# Trial by trial: an antibody against a LytR/AlgR family response regulator

Target, a LytR/AlgR family response regulator transcription factor from Enterococcaceae: MTNDRGNQKNLFKLKDGDTVRSIDTEDIIFFESSVASHKIILHLENGEIEFYGALKEIEEQCKSFYRCHKSYLINRNHISKIIKSERTVEMSNGETCLVSVRAMKNL

Starting design, an antibody Fv with each chain numbered sequentially: VH: EVQLQQSGTVLARPGASVKMSCEASGYTYTNFVIHWVKQRPGQGLEWIGLIKSDSGSESYIQKFKGKAKLTAVTSTTSVYMELSSLTNEDSAVYYCTLRALTERTIYWGQGTLVTVSA VL: EIVLTQSPVTLSVTPGDSVSLSCRASRDIISSLHWFQQTSHESPRLLIKYASQSQSGIPSRFSGSGSGTDFTLSINSVETEDFGMYFCQQIYNTPRTFGGGTKLEIK

In silico complex, binder last:
């Protein structure tokens, strides 16, 4: 099923050199800071892509996503479980994201 | 410290089934994904499939559909792989792997050797 | 299914030589490629993440480069402990396929 509601898609634009790839934001599970400077890891259902970016800028582009930690920007629609004692969220792709103390308040 | 502890060597006859285990000891998070990899002598690594602990959802490369069955035990860090209708082609070392959250690395189990012979 | 083709299949060198190992993907995978080393029939270990990011604890003589479809693992001044098998793996999508491997052996 394509996510083509109202003939308008919520797309994230990923730049790879001269190529721009459009990814439906509802297919994005979360973004994670890379240890590599100025790089972000995009997590999808089945794969991972590292690209140049910053979570702050992505957060502005993907306003429905939640900055749950300095290193994580998550899609709330893909949260499978919130584990308060661990201060983590488990995402639908099986991965876990950390949640800051302050961010736990809005979950 | 996270360790993937796999079950021991299996000697099996053609046509049998074998079930092997992988336990993520020292891993405290309850939602994880375990990937399984085959390595035959003189051949490279083959990705078999994955299992997601939360949903029990499994995915396989086409070659292993019907050959391998992945299962997880809820409330534990153990997953299992069963190989059915064994042939000599199934003789290999089988690894499980886990991407660890805070260590930002990939852990590999020590491997389970399966030997199929008449 | 994304096919990874590694070349050469075997590379015979003398310690101190510098070498390059190639991995080519059947489609654009951006930077979604890991490199693993396997020596002495032990479990593989992660060398390079996302095409170019060295894993913690890996000697600086190992480096990765490339994006899109063409990827290279470089070893500057091969040491005796480096002989063994090298595999690339794509993590762009499932199935998360491996290349066939390159055997690095002593001349």
């Amino acid at each position: 099923m394509t996510n083509d509601r109202g003939n308008q898609k919520n797309l994230f634009k990923l730049k790879d050199g001269d190529t721009v790839r459009s990814i439906d934001t509802e297919d994005i599970i979360f973004f994670e800071s890379s240890v590599a400077s100025h790089k972000i890891i995009l997590h999808l259902e089945n794969g991972e892509i590292e690209f140049y970016g910053a979570l702050k800028e992505i957060e502005e582009q993907c306003k429905s996503f939640y900055r749950c930690h300095k290193s994580y920007l998550i899609n709330r629609n893909h949260i499978s479980k919130i584990i308060k004692s661990e201060r983590t969220v488990e995402m639908s792709n099986g991965e876990t994201c950390l949640v800051s103390v302050r961010a736990m308040k809005n979950l | 410290e996270v360790q993937l502890q796999q079950s021991g060597t299996v000697l099996a006859r053609p046509g049998a089934s074998v079930k092997m285990s992988c336990e993520a000891s020292g891993y405290t998070y309850t939602n994880f994904v375990i990937h399984w990899v085959k390595q035959r002598p003189g051949q490279g690594l083959e990705w078999i499939g994955l299992i997601k602990s939360d949903s029990g959802s499994e995915s396989y490369i086409q070659k292993f559909k019907g050959k391998a069955k992945l299962t997880a035990v809820t409330s534990t860090t153990s997953v299992y792989m069963e190989l059915s209708s064994l042939t000599n082609e199934d003789s290999a070392v089988y690894y499980c792997t886990l991407r660890a959250l805070t260590e930002r690395t990939i852990y590999w189990g020590q491997g389970t050797l399966v030997t199929v012979s008449a | 299914e994304i096919v990874l083709t590694q070349s050469p299949v075997t590379l015979s060198v003398t310690p101190g030589d510098s070498v390059s190992l190639s991995c080519r993907a059947s489609r654009d995978i951006i930077s979604s490629l890991h490199w693993f080393q396997q020596t002495s029939h032990e479990s593989p270990r992660l060398l390079i993440k996302y095409a170019s990011q060295s894993q913690s604890g890996i000697p600086s003589r190992f480096s990765g480069s490339g994006s899109g479809t063409d990827f290279t693992l470089s070893i500057n001044s091969v040491e005796t402990e480096d002989f063994g098998m090298y595999f690339c793996q794509q993590i762009y999508n499932t199935p998360r396929t491996f290349g066939g491997g390159t055997k690095l052996e002593i001349k």

Every structure and outcome below is computed; nothing here has been tested in the laboratory.

## 1. Light I91T with light T94L

Q: Both residues sit in CDR-L3 of the starting design, our first template. Light Ile91 pairs backbone to backbone with target Glu48 and rests against it; light Thr94 does the same with target Asn46. I've been asked to check this: is the variant with I91T and T94L a better binder than the template?

A: No, it is predicted to be a poorer binder, and the template stays as it is. Both new residues keep the modelled contacts of the old ones, and heavy Arg104 even gains contact with target Val35. The contacts therefore don't explain the loss, and the pair can't be separated.

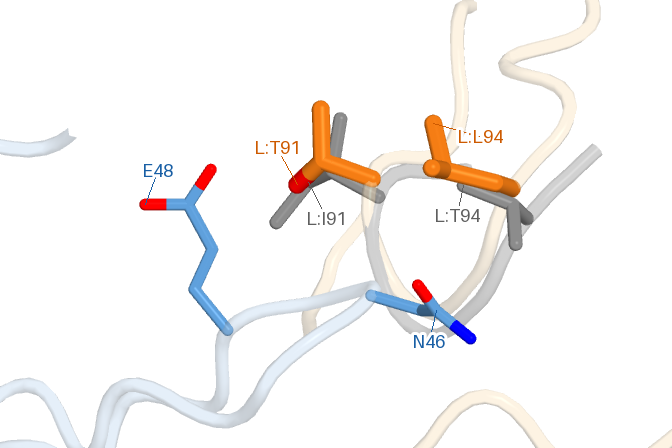
Light I91T and T94L, old side chains gray and new ones orange, with target Asn46 and Glu48 in blue. These views use one predicted model apiece and draw its polar contacts as dashes; the text goes by what most predictions agree on, which may be fewer bonds.

## 2. Heavy R99N

Q: Heavy Arg99, in CDR-H3, forms salt bridges with target Glu32 and Glu95. Would R99N be considered an affinity-maturing change?

A: No, it is predicted to erode affinity, so heavy Arg99 stays. Asn99 makes a hydrogen bond to target Glu48, but both salt bridges go. Elsewhere, heavy Asp54 loses its salt bridge with target Lys81, and heavy Tyr29 loses its contact with target Glu86. The likely reason is charge: neutral Asn can't replace Arg among acidic residues.

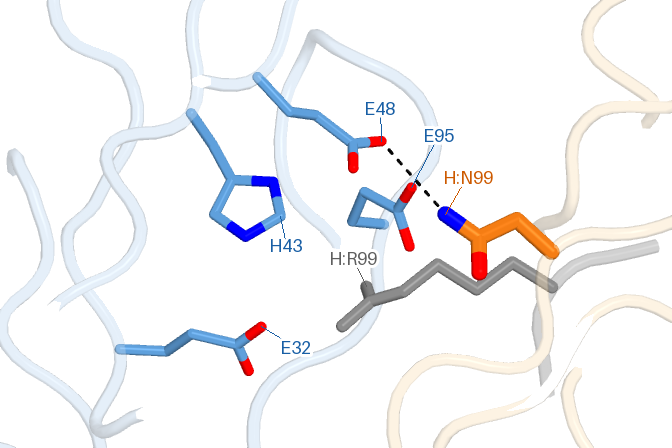
Heavy R99N with target Glu32, His43, Glu48 and Glu95.

## 3. Heavy L101F with light Y92F

Q: Heavy Leu101, in CDR-H3, lies against target Thr96 and Leu98. Light Tyr92, in CDR-L3, lies against target Ile49. I'm planning to introduce L101F and Y92F together. What happens to binding?

A: Binding is predicted to increase, and the variant carrying both substitutions becomes the template. Each Phe touches the same target residues as its predecessor. Around them, heavy Arg104 gains target Val35 but no longer lies against Glu32, though its salt bridge there remains. Two aromatic, nonpolar side chains plausibly suit these surfaces, but the contacts don't prove it or show which substitution helps.

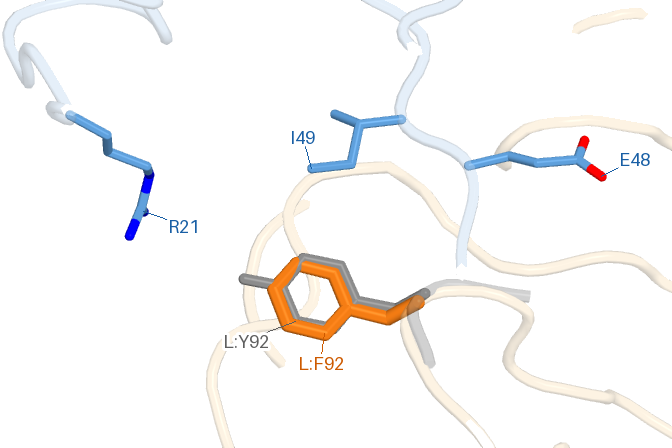
Light Y92F with target Arg21, Glu48 and Ile49.

## 4. Light S31R

Q: Light Ser31, in CDR-L1, uses its side chain to hydrogen-bond to the backbone of target Glu50. Is the S31R version a better binder than the template?

A: No, the prediction makes it a poorer one, and light Ser31 is kept. Arg31 gains a salt bridge with target Asp16 and touches target Tyr52, but it gives up the bond to Glu50 and comes close to target Lys39. That like charge probably offsets some of what the salt bridge offers.

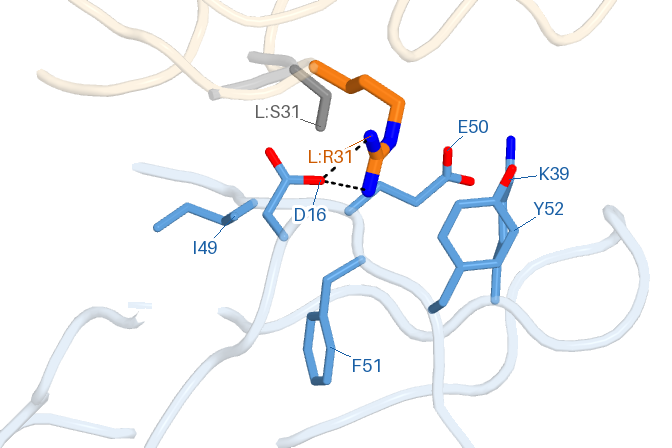
Light S31R with target Asp16, Lys39, Ile49, Glu50, Phe51 and Tyr52.

## 5. Heavy K52R

Q: Heavy Lys52, in CDR-H2, forms a salt bridge with target Glu45 in the current template and rests on target Asn93. Does K52R, which keeps the positive charge, count as affinity-maturing?

A: No, affinity is expected to fall, and heavy Lys52 stays. Arg52 still rests on target Asn93 and hydrogen-bonds to its backbone, but the salt bridge with Glu45 is gone. Heavy Asn31 also loses its bond to the backbone of target Glu95. Arg is bulkier than Lys, so equal charge may not mean an equal fit here.

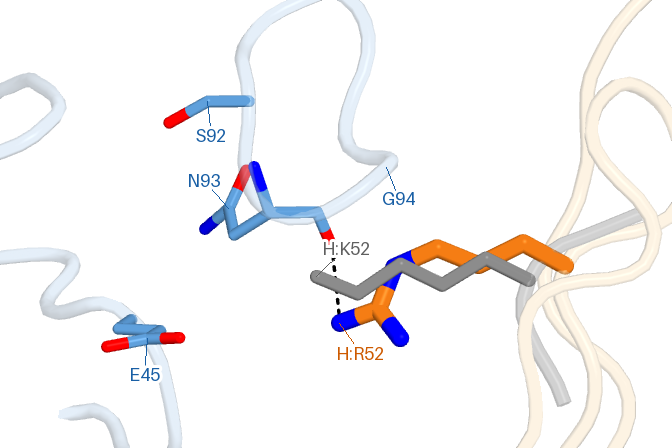
Heavy K52R with target Glu45, Ser92, Asn93 and Gly94.

## 6. Light Y50K

Q: Light Tyr50, in CDR-L2, lies against target Ile41 and Glu50 and hydrogen-bonds to target Glu48. Suppose I introduce Y50K, placing a positive charge near two acids. What happens to binding?

A: Binding is predicted to drop sharply, so light Tyr50 remains. The model gives no reliable placement for this variant, so its new contacts are unknown. A plausible reading is that Lys lacks the aromatic ring that covers Ile41, and that its charge doesn't make up for it.

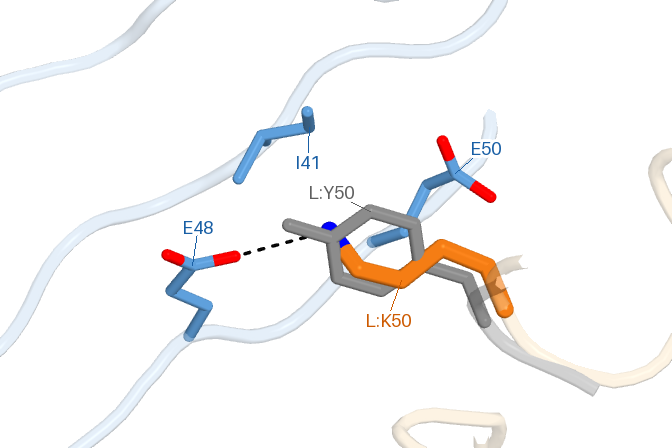
Light Y50K with target Ile41, Glu48 and Glu50.

## 7. Light R96E

Q: Light Arg96, in CDR-L3, forms a salt bridge with target Glu48. A colleague wants a second opinion: does R96E give a better binder than the template?

A: No, it is predicted to be a much poorer binder, and light Arg96 is retained. Again the model can't place the variant dependably. The probable cause is simple: the substitution turns an attraction into a repulsion, setting Glu against Glu.

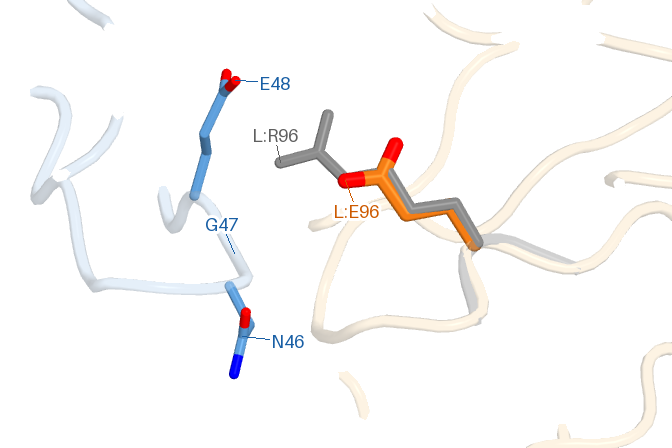
Light R96E, laid onto the earlier design's pose, with target Asn46, Gly47 and Glu48.

## 8. Heavy R104N with light S31L

Q: Heavy Arg104, in CDR-H3, forms a salt bridge with target Glu32, hydrogen-bonds to the backbone of target Ser33 and touches target Val35. Light Ser31 still bonds to the backbone of target Glu50. Would R104N plus S31L mature affinity?

A: No, a large loss of affinity is predicted, and neither substitution is carried forward. Heavy Asn104 only grazes target Ile41, while light Leu31 rests on Glu50 without the hydrogen bond. Losing the charge at 104 and the polar group at 31 could both hurt, but this variant can't divide the blame.

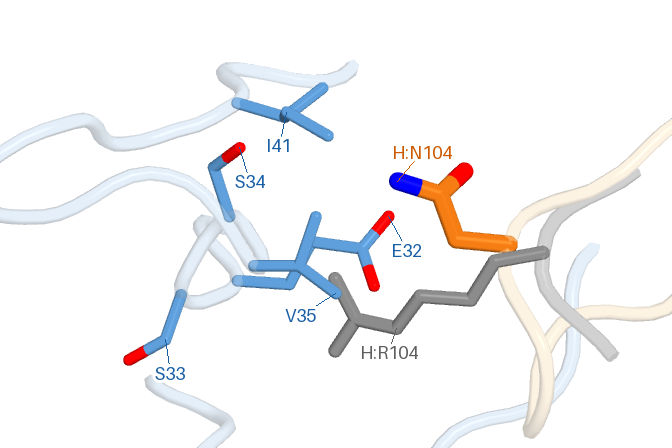
Heavy R104N with target Glu32, Ser33, Ser34, Val35 and Ile41.

## 9. Heavy K52N with heavy R104Y

Q: Heavy Lys52 pairs with target Glu45 and rests on Asn93. Heavy Arg104 pairs with target Glu32, bonds to the backbone of Ser33 and touches Val35. I'm thinking of introducing K52N and R104Y. What happens to binding?

A: Binding is predicted to decrease greatly, and the template keeps both residues. Asn52 just brushes target Gly94, and Tyr104 keeps only Val35. Heavy Arg99 also loses its salt bridge with target Glu95. Removing two positive charges from an acidic surface is the likely problem, though the share of each is unknown.

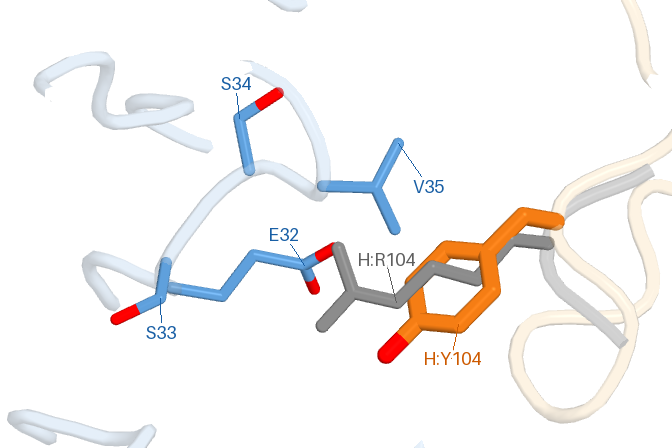
Heavy R104Y with target Glu32, Ser33, Ser34 and Val35.

## 10. Light S32N

Q: Light Ser32, in CDR-L1, hydrogen-bonds through its side chain to the backbone of target Glu48. Is the S32N variant, still polar but larger, a better binder than the template?

A: No, it is predicted to be far poorer, and light Ser32 stays. The model finds no trustworthy pose, so no new contacts can be read. Asn's extra size may be too much for this position, but that is only an inference.

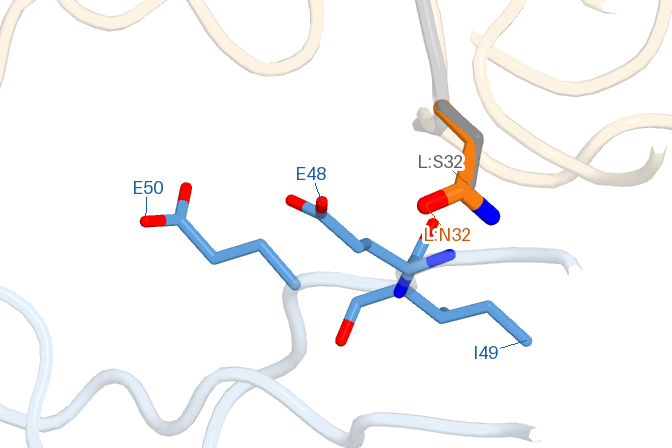
Light S32N, laid onto the earlier design's pose, with target Glu48, Ile49 and Glu50.

## 11. Light N93Y

Q: Light Asn93, in CDR-L3, makes only slight contact with target Asn46 and Gly47. Would N93Y, which offers a large aromatic ring, be an affinity-maturing change?

A: No, it is predicted to weaken affinity, and light Asn93 remains. Tyr93 does settle against target Asn46. Meanwhile heavy Asn31 loses its contact with target Gly94 and its bond to the backbone of Glu95, though heavy Tyr29 gains Thr88. The bulky ring may gain locally at a cost elsewhere.

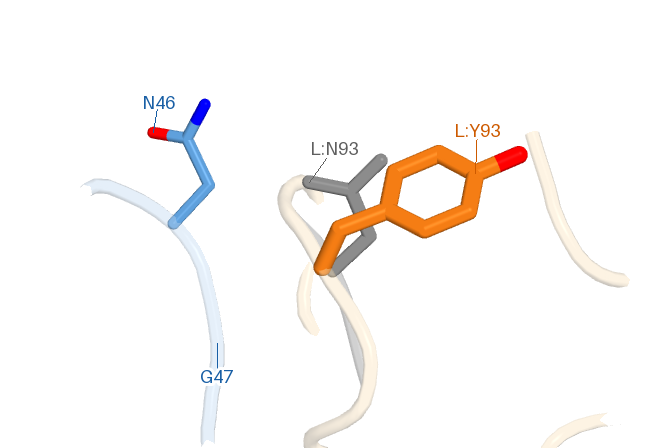
Light N93Y with target Asn46 and Gly47.

## 12. Heavy R99N with light N93P

Q: Heavy Arg99 now forms salt bridges with target Glu32, Glu48 and Glu95, while light Asn93 makes only slight contact with Asn46 and Gly47. If I introduce R99N and N93P, what happens to binding?

A: Binding is predicted to fall heavily, and the template is unchanged. The antibody adopts a different pose, in which heavy Asn99 skims target Asp27 and Asn46 and light Pro93 has no lasting contact. Losing the charge of Arg99 is a likely contributor, since R99N alone is also predicted to be worse, but the part played by Pro is unresolved.

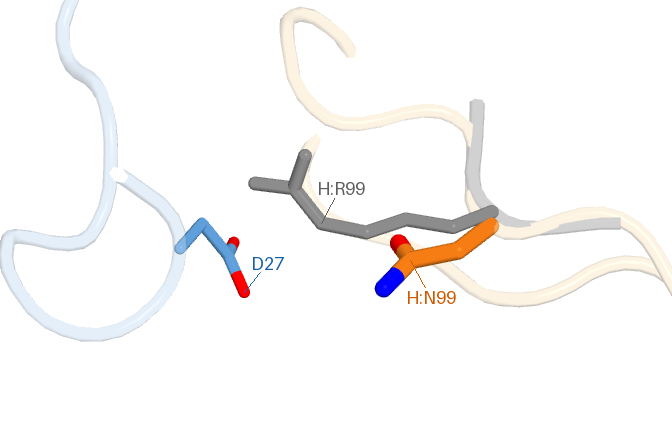
Heavy R99N, with the old binder laid onto the new pose, and target Asp27.

## 13. Heavy D54S

Q: Heavy Asp54, in CDR-H2, sits close to target Glu90, acid facing acid. Does D54S make a better binder than the template?

A: Yes, it is predicted to be the better binder, and D54S joins the template. Ser54 hydrogen-bonds to Glu90. Nearby, heavy Thr30 gains hydrogen bonds to target Glu86 through both backbone and side chain, while heavy Asn31 loses its bond to the backbone of Glu95. Swapping a repelling charge for a small polar group is the likely benefit.

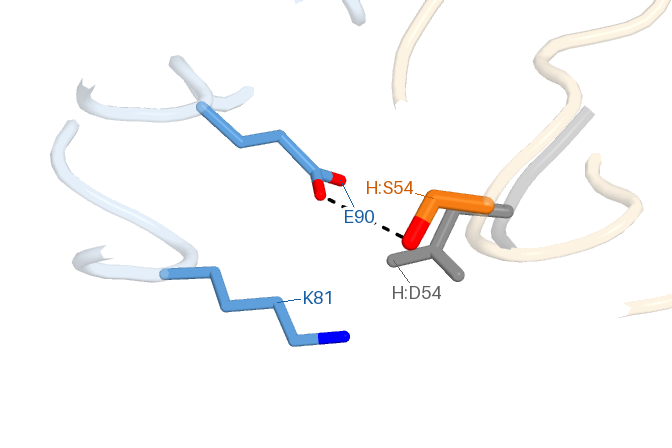
Heavy D54S with target Lys81 and Glu90.

## 14. Light S32T

Q: Light Ser32 still hydrogen-bonds to the backbone of target Glu48. Thr keeps the hydroxyl and adds a methyl group. Is S32T an affinity-maturing substitution?

A: No, affinity is predicted to drop a great deal, and light Ser32 stays. Thr32 keeps the bond and also presses against Glu48, but neighboring light Ser31 loses its bond to the backbone of target Glu50. As with Asn, added size is the probable fault.

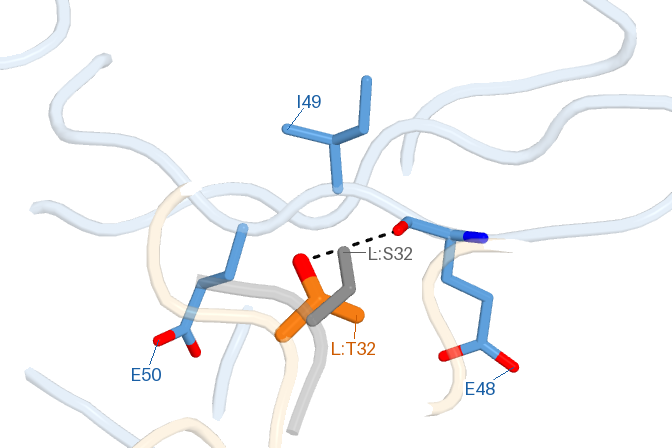
Light S32T with target Glu48, Ile49 and Glu50.

## 15. Heavy N31T

Q: Heavy Asn31, in CDR-H1, touches target Glu90, hydrogen-bonds through its side chain to the backbone of Gly94, and through its own backbone to Thr96. I plan to introduce N31T. What happens to binding?

A: Binding is predicted to increase, and N31T enters the template. Thr31 keeps Glu90 and the backbone bond to Thr96, and swaps the Gly94 bond for a side-chain bond to Thr96. Heavy Thr30 also rests on target Glu86. A smaller polar residue seems to suit this spot, though the contacts change only modestly.

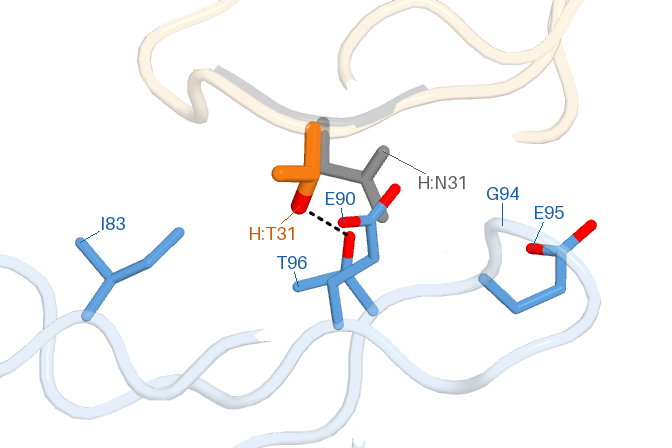
Heavy N31T with target Ile83, Glu90, Gly94, Glu95 and Thr96.

## The final design

The last template is the overall best, predicted to be far better than the starting design. It carries heavy N31T, D54S and L101F, and light Y92F: VH: EVQLQQSGTVLARPGASVKMSCEASGYTYTTFVIHWVKQRPGQGLEWIGLIKSSSGSESYIQKFKGKAKLTAVTSTTSVYMELSSLTNEDSAVYYCTLRAFTERTIYWGQGTLVTVSA VL: EIVLTQSPVTLSVTPGDSVSLSCRASRDIISSLHWFQQTSHESPRLLIKYASQSQSGIPSRFSGSGSGTDFTLSINSVETEDFGMYFCQQIFNTPRTFGGGTKLEIK

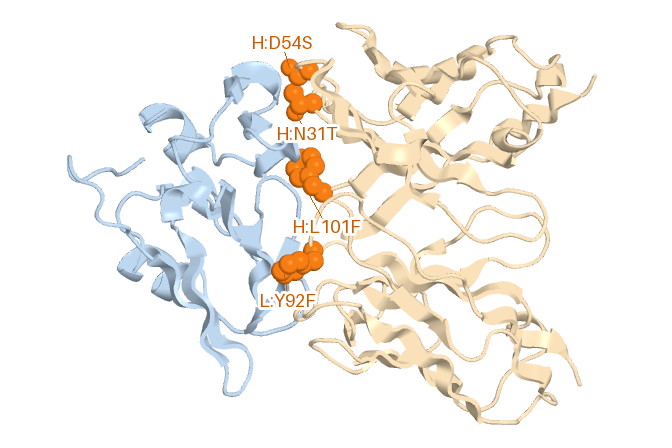
The whole final complex, target pale blue and binder pale orange, with side chains that differ from the start as orange spheres.

## What this target wants from a binder

The predictions favor positive charge where the target is acidic. Heavy Arg99 and light Arg96 face its glutamates, and each loses ground when replaced alone. Heavy Lys52 favors Lys over Arg. Heavy Arg104 also looks important, but it is only tested alongside other changes.

Charge alone is not enough. Light Tyr50 appears to need its aromatic ring, and light Ser31 does better than Arg; Leu there is tried only in a pair. Light Ser32 should stay small, since both Asn and Thr are predicted to be much worse.

Small polar residues suit heavy 31 and 54, where Thr and Ser are favored near target Glu90. Phe at heavy 101 and light 92 is favored as a pair, with the credit unassigned. Light Ile91 and Thr94 are best left together, for reasons the contacts don't reveal.

Avoid acids facing the target's glutamates, extra bulk at light 32, and a large ring at light 93. A new contact is no guarantee: several variants gain one and are still predicted to bind less well.